# Nanobody variants against bovine spermadhesin Z13

Target, spermadhesin Z13 from Bos taurus: DSTDGLLVKDKYLCGDLYGEEYGVIFPYLGLKTECLWTIKMDPLYRILLTVRDVHENCNKESLEIIEGPPESSNSRKICDTSHAEYTSCTNTMTVKYTRKPNHPAPDFFLIFRRVL

Starting nanobody: QVQLQESGGGLVQAGGSLRLSCTTSGRTSGLKVLSWFRQAPGEEREFVGAIIREVDFAYYADSVKGRFTISRDNAKNTFYLQMNSLKTEDTAVYYCAANLRYIPKLPETVDYWGQGTQVTVSS

Backbone model:
């Protein structure tokens, strides 16, 4: 069960809360169709999110950057891009990944880091 | 395909340092993540750290953060694991690994493995 928990967290991580000064988010490869990762820093900091190798069809809401917590309405969709950078306005940013069942597994990655 | 070969393992005293090398050969242009794993006797192979080749961004298991560093030499098709402040619990066979996709840090997701090199940390 701890192995299952580790496997789900690392391989099929469908959301998590991050507070470290930098890290990486990989796509979820399991069966859930919606995952939310929230990055929250100390109040003085902002978040630089680097997005790489997103080749999603934005006709389906596949990858979304939300300013603030998951409930915030201030968001943008990330479409077909090899490289993009976003700096948050607050100390919180949420990444929402959605897909339709049977979509091919995505192959993007996100790097976050705190900035002043 | 892709071949990986580790070198640099050996015996070192606790508190010491050791650098492992992994040389890649074959069709390496498609490799996206280069990583290190380790396996102590009777345990499962565990993630140590990795580097995303395209951006040279390295990330590590909590147990080695601040002590281990991964770097690359593109001219030699080689990546390294610099291990500092070694502890006896770092004793293991260390494996280099490579992936064609950006995937979580699990051994079953690895596309190519090296042969392994023994690191023994004595007290």
């Amino acid at each position: 069960d701890s192995t299952d928990g580790l496997l789900v967290k690392d391989k099929y991580l469908c959301g998590d809360l991050y507070g470290e000064e930098y890290g990486v988010i990989f796509p979820y490869l399991g069966l859930k169709t919606e995952c939310l990762w929230t990055i929250k820093m100390d109040p003085l900091y902002r978040i630089l999110l680097t997005v790489r190798d997103v080749h999603e069809n934005c006709n389906k809401e596949s990858l979304e950057i939300i300013e603030g917590p998951p409930e915030s309405s201030n968001s943008r969709k990330i479409c077909d891009t090899s490289h993009a950078e976003y700096t948050s306005c607050t100390n919180t940013m949420t990444v929402k990944y959605t897909r339709k069942p049977n979509h091919p597994a995505p192959d993007f990655f996100l790097i976050f880091r705190r900035v002043l | 395909q892709v071949q990986l070969q580790e070198s640099g393992g050996g015996l070192v005293q606790a508190g010491g340092s050791l650098r492992l090398s992994c040389t890649t050969s074959g069709r390496t242009s498609g490799l996206k993540v280069l990583s290190w794993f380790r396996q102590a006797p009777g345990e499962e192979r565990e993630f140590v750290g990795a580097i995303i080749r395209e951006v040279d961004f390295a990330y590590y298991a909590d147990s080695v953060k601040g002590r281990f560093t991964i770097s690359r030499d593109n001219a030699k098709n080689t990546f390294y694991l610099q291990m500092n402040s070694l502890k006896t619990e770092d004793t293991a066979v260390y494996y280099c690994a490579a992936n064609l996709r950006y995937i979580p840090k699990l051994p079953e997701t690895v596309d190519y493995w090296g042969q392994g090199t023994q690191v023994t940390v004595s007290s």

Every structure here was modelled, and every effect on binding was predicted from those models rather than measured.

## CDR2 and CDR3 side chains

The first variant combined F57I and L106T. In the starting binder, Phe57 in CDR2 lay against target Tyr22, Gly23 and Ile111, and Leu106 in CDR3 against target Lys11. With both swaps, the complex was predicted to be far less stable. No reliable binding arrangement emerged. Both swaps removed hydrophobic surface, but their effects could not be separated. The starting design remained the parent.

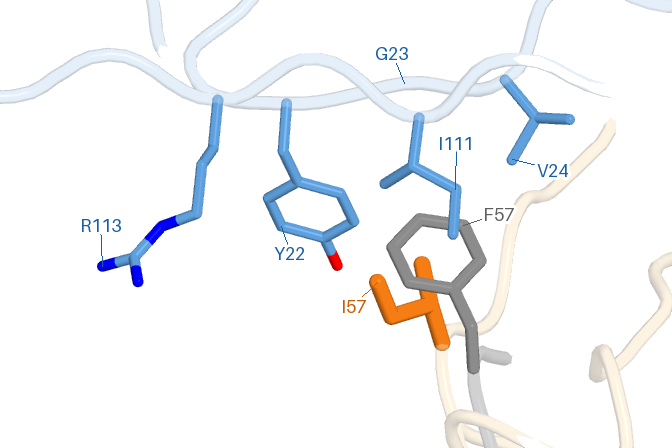
F57I near target Tyr22, Gly23 and Ile111, with the old side chain gray, the new one orange and target residues blue. Throughout, dashed lines are the polar contacts of just the one model drawn; the text counts only contacts that most of the models share.

Next came E54S with I103R. Binder Glu54 formed a salt bridge with target Arg52 but also sat near the like-charged Asp53, while binder Ile103 only grazed target Phe26 and Leu29. According to the model, the pair likely enhanced binding. Ser54 just brushed target Arg52 and Phe109, and Arg103 leaned on target Leu29 and hydrogen-bonded to the backbone of Pro106. Relief of charge repulsion, the new hydrogen bond or both may have helped. This variant became the parent.

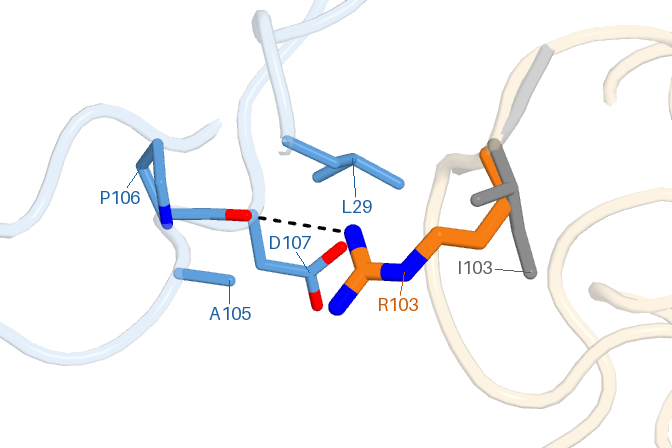
I103R beside target Leu29, Ala105, Pro106 and Asp107.

E108D shortened an acidic CDR3 side chain that had rested against target Lys9. The predicted interaction benefited slightly. Asp108 formed a salt bridge with target Lys11, which may have outweighed the loss of contact between binder Pro104 and target Phe26. The swap was carried forward.

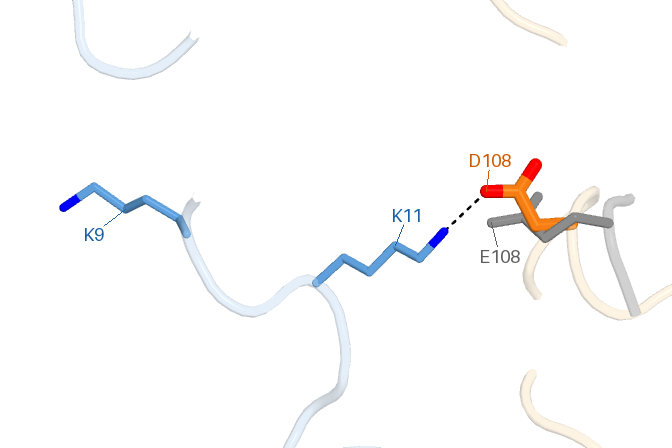
E108D with target Lys9 and Lys11.

S54W was then paired with R103L. Binder Ser54 skimmed target Arg52 and Phe109, and binder Arg103 engaged target Leu29 and the Pro106 backbone. Once the binder acquired these swaps, the modelled complex was much less stable, and the parent was retained. The binder could not be placed with confidence. A bulky tryptophan might have crowded target Arg52, and leucine could not donate arginine's hydrogen bond, but neither swap was tested alone.

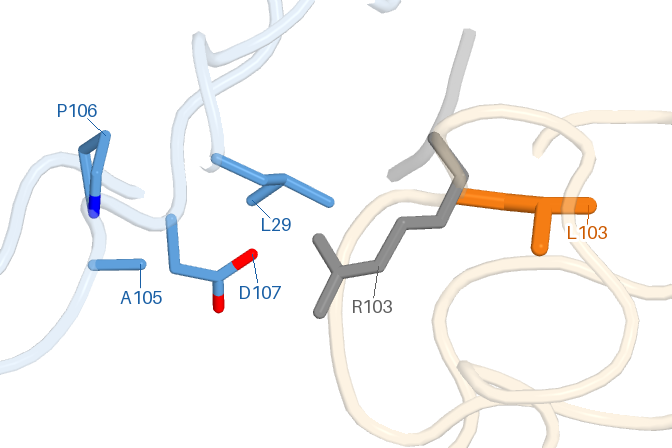
R103L next to target Leu29, Pro106 and Asp107.

## The hydrophobic face and neighbouring target loops

Another variant carried I52M and T109I. Binder Ile52 sat against the rings of target Phe26 and Phe109, whereas binder Thr109 scarcely reached target Leu29. The model indicated that binding was likely greatly diminished, so neither swap was kept. It offered no dependable structure. Flexible methionine may have fitted the rings less well than branched isoleucine, though T109I could also have contributed.

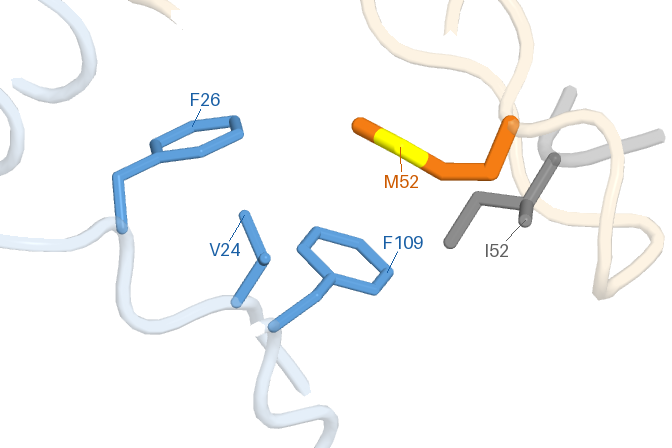
I52M among target Val24, Phe26 and Phe109.

I52V, on its own, took one carbon from the binder side chain that met target Phe26 and Phe109. The computed interaction suffered severely, and Ile52 stayed. No convincing complex formed in the model. Such a large response to so small a change suggested that isoleucine's reach was needed to fill the space beside these rings.

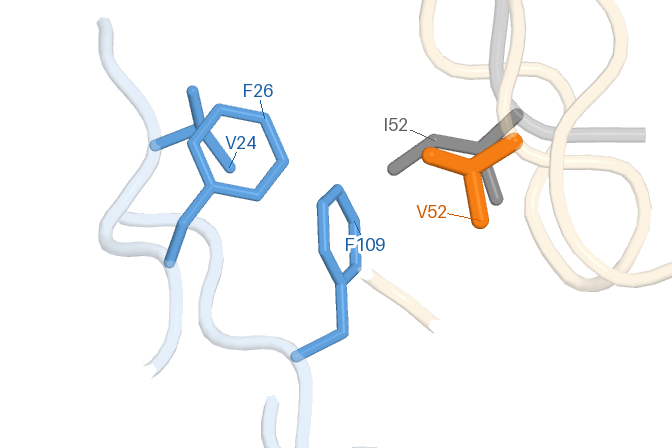
I52V among target Val24, Phe26 and Phe109.

L106F put a ring in place of binder Leu106, which in this parent contacted target Tyr12. Given this swap, the complex was expected to be less stable, and the parent stood. Phe106 touched both target Lys11 and Tyr12. Nearby, binder Pro104 gained a backbone hydrogen bond to target Tyr12 and exchanged Leu29 for Phe26. Farther off, binder Phe57 lost target Gly23, and binder Glu44 approached the like-charged target Asp4. The larger side chain may have shifted the binder unfavorably despite the added local contacts.

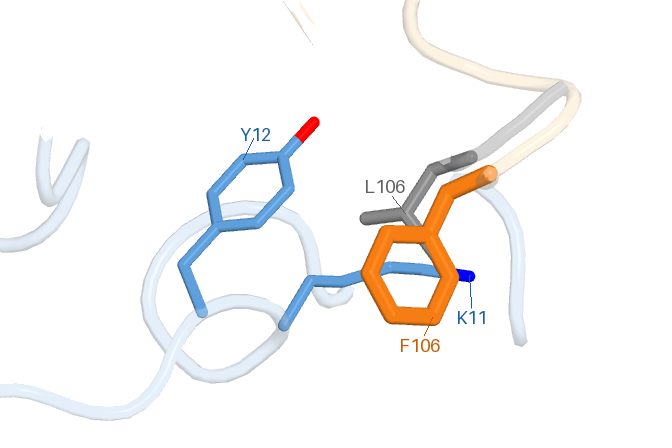
L106F alongside target Lys11 and Tyr12.

Y102W enlarged a well-connected CDR3 residue. Binder Tyr102 nestled among target Phe26, Asp53, Asp107, Phe108 and Phe109, hydrogen-bonding to Asp53 and, through the backbone, to Asp107. By the model's account, the swap likely weakened binding drastically, and it was dropped. The binder's position became uncertain. Tryptophan is larger and lacks tyrosine's hydroxyl, so it probably matched neither the shape nor the polar partner of this site.

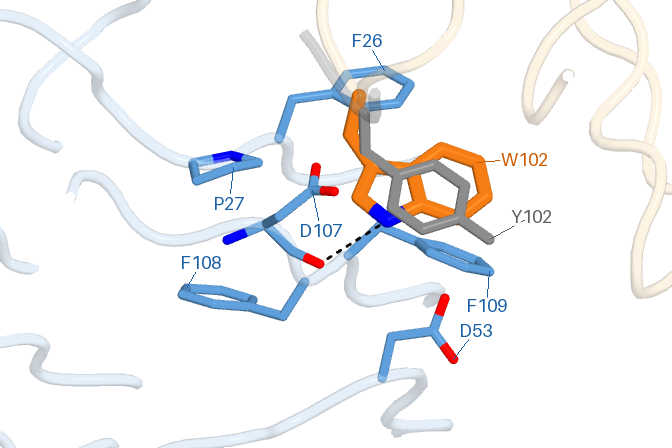
Y102W surrounded by target Phe26, Asp53, Asp107, Phe108 and Phe109.

F57L removed the CDR2 ring that spanned target Tyr22, Gly23, Ile111 and Arg113. The interaction was predicted to suffer badly, so Phe57 was retained. Of those partners Leu57 kept only Ile111, and it picked up target Leu6. Binder Tyr59 left target Val24 for Leu6 and Val8, and binder Ile52 lost target Phe26. The broad, flat ring seemed to hold CDR2 in place on the target's strands, a reading that also fitted the earlier variant containing F57I.

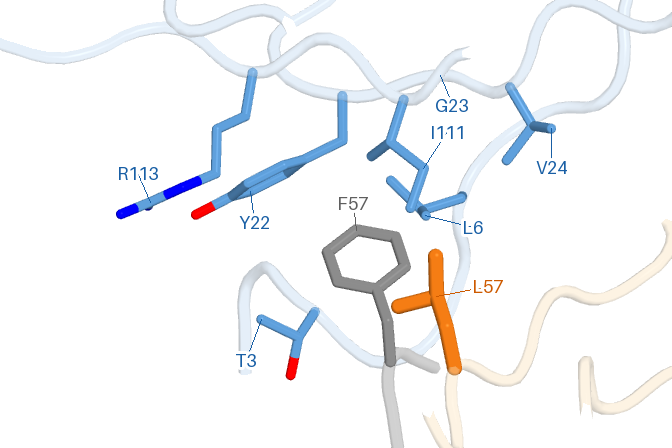
F57L with target Leu6, Tyr22, Gly23, Ile111 and Arg113.

## Along CDR3 and its surroundings

K105L replaced a binder lysine that had no consistent target partner in the parent. With leucine there, the modelled complex was slightly more stable. Leu105 settled against target Phe26, as did binder Val33, while binder Tyr59 lost that contact. Binder Ile52 and Phe57 both gained target Val24. Trading an idle charge for nonpolar cover over Phe26 plausibly explained the gain, and this variant became the parent.

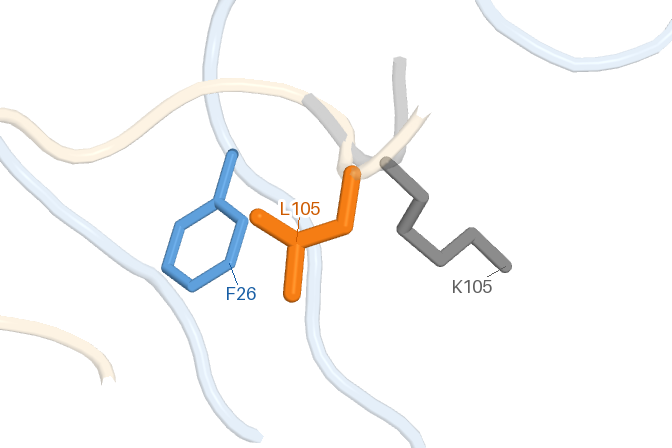
K105L beside target Phe26.

R103T changed binder Arg103, which by now only brushed target Phe26. From what the model said, the swap likely had little effect on binding. Thr103 made glancing contact with target Phe26 and Tyr28. Binder Arg101 lost its salt bridge to target Asp107, perhaps offset by binder Leu106 and Asp108 reaching target Lys9. The parent was unchanged.

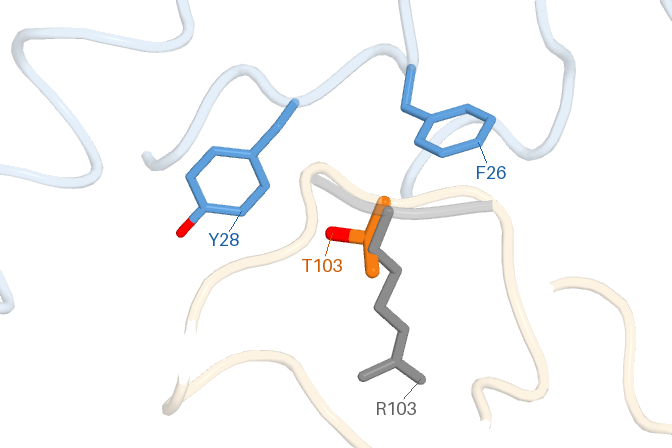
R103T near target Phe26 and Tyr28.

Y102R and L106Y were tried together. Binder Tyr102 still occupied its site between the target's phenylalanines, Asp53 and Asp107, and binder Leu106 lay on target Lys11 and Tyr12. The predicted interaction suffered heavily, and both swaps were discarded. There was no trustworthy structure to inspect. Arginine might have complemented the aspartates but could not reproduce the aromatic ring, and a ring at binder position 106 had already fared poorly, so either swap could have been responsible.

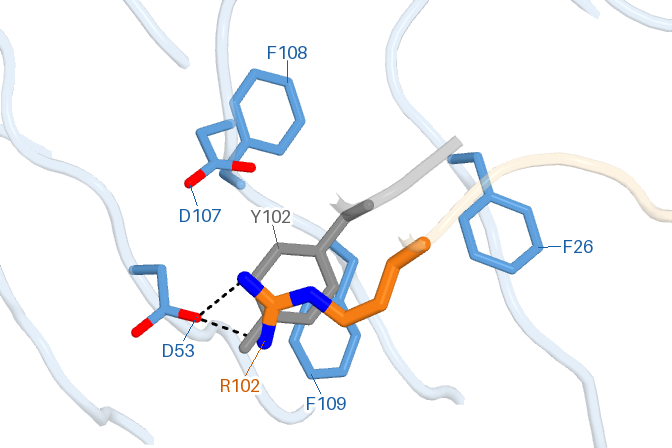
Y102R amid target Phe26, Asp53, Asp107, Phe108 and Phe109.

R103A cut binder Arg103, with its faint touch on target Phe26, down to a methyl group. The resulting complex was computed to be about as stable as before, and the parent was kept. Ala103 met target Leu29. Binder Arg101 lost its hold on target Asp107 but gained a hydrogen bond to the Pro106 backbone. Together with R103T, this suggested that the arginine at position 103 contributed little in this parent.

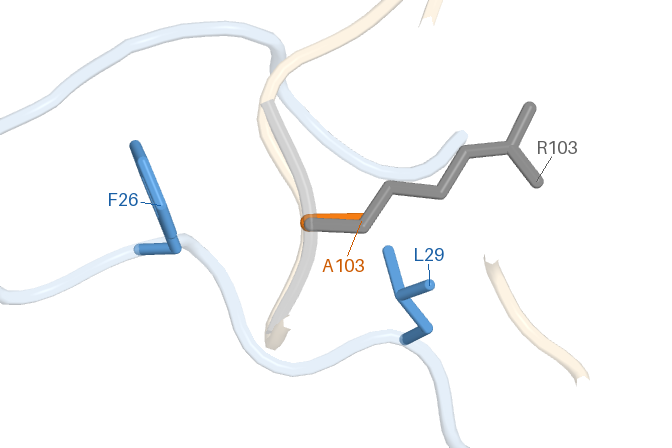
R103A near target Phe26 and Leu29.

Y59V and Y102K replaced two binder tyrosines. Tyr59 in CDR2 rested on target Val24, while Tyr102 hydrogen-bonded to target Asp53 and Asp107 beside Phe26, Phe108 and Phe109. The model suggested that binding likely fell sharply, and neither swap was adopted. It found no credible placement for the binder. Lysine probably could not stand in for tyrosine's ring and hydroxyl, although the share due to Y59V was unknown.

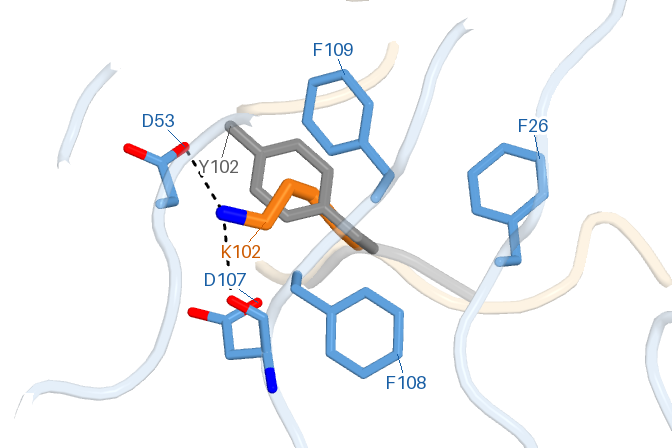
Y102K amid target Phe26, Asp53, Asp107, Phe108 and Phe109.

D108L removed the charge from binder Asp108, which at this stage hydrogen-bonded to target Tyr12. The predicted interaction was essentially unaffected, and Asp108 stayed. Leu108 lay against target Lys9 instead, binder Pro104 lost target Phe26, and binder Arg101 moved its salt bridge from target Asp107 to Asp1. These exchanges may have roughly cancelled.

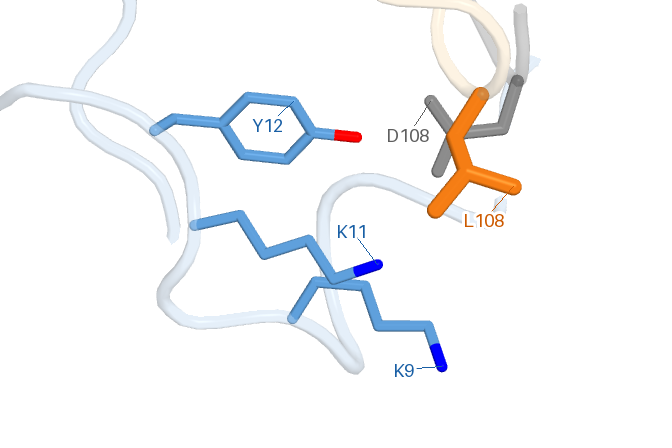
D108L with target Lys9, Lys11 and Tyr12.

## The whole interface

The best design carried E54S, I103R, K105L and E108D. It was predicted to bind far better than the starting nanobody, with moderate confidence in the modelled interface.

Final nanobody: QVQLQESGGGLVQAGGSLRLSCTTSGRTSGLKVLSWFRQAPGEEREFVGAIIRSVDFAYYADSVKGRFTISRDNAKNTFYLQMNSLKTEDTAVYYCAANLRYRPLLPDTVDYWGQGTQVTVSS

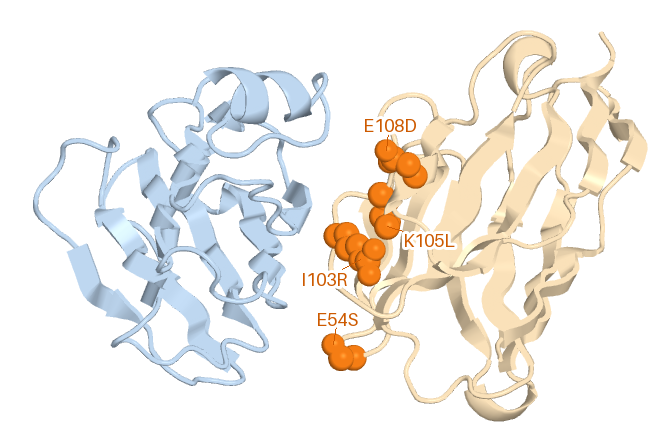
The final complex, with the target pale blue, the binder pale orange and side chains that differ from the start as orange spheres.

The predictions favored a binder that closely covered the target's hydrophobic patch of Val24, Phe26, Phe109 and Ile111. The clearest anchors were binder Ile52, a branched aliphatic side chain long enough to fit the phenylalanines; Phe57, a flat ring across the strands; and Tyr102, a ring with a hydroxyl for target Asp53. Leucine suited binder positions 105, over target Phe26, and 106, by target Lys11 and Tyr12. Binder Lys32 and Arg101 supplied positive charge to target Asp107, though neither was varied.

The models left more freedom at binder position 103, where arginine, threonine and alanine were comparable, and at 108, where aspartate edged out glutamate but leucine later did about as well. A small neutral residue at binder position 54 was favored only as part of a pair. The changes to avoid were shortening Ile52, making Phe57 aliphatic, replacing Tyr102 and putting an aromatic ring at position 106.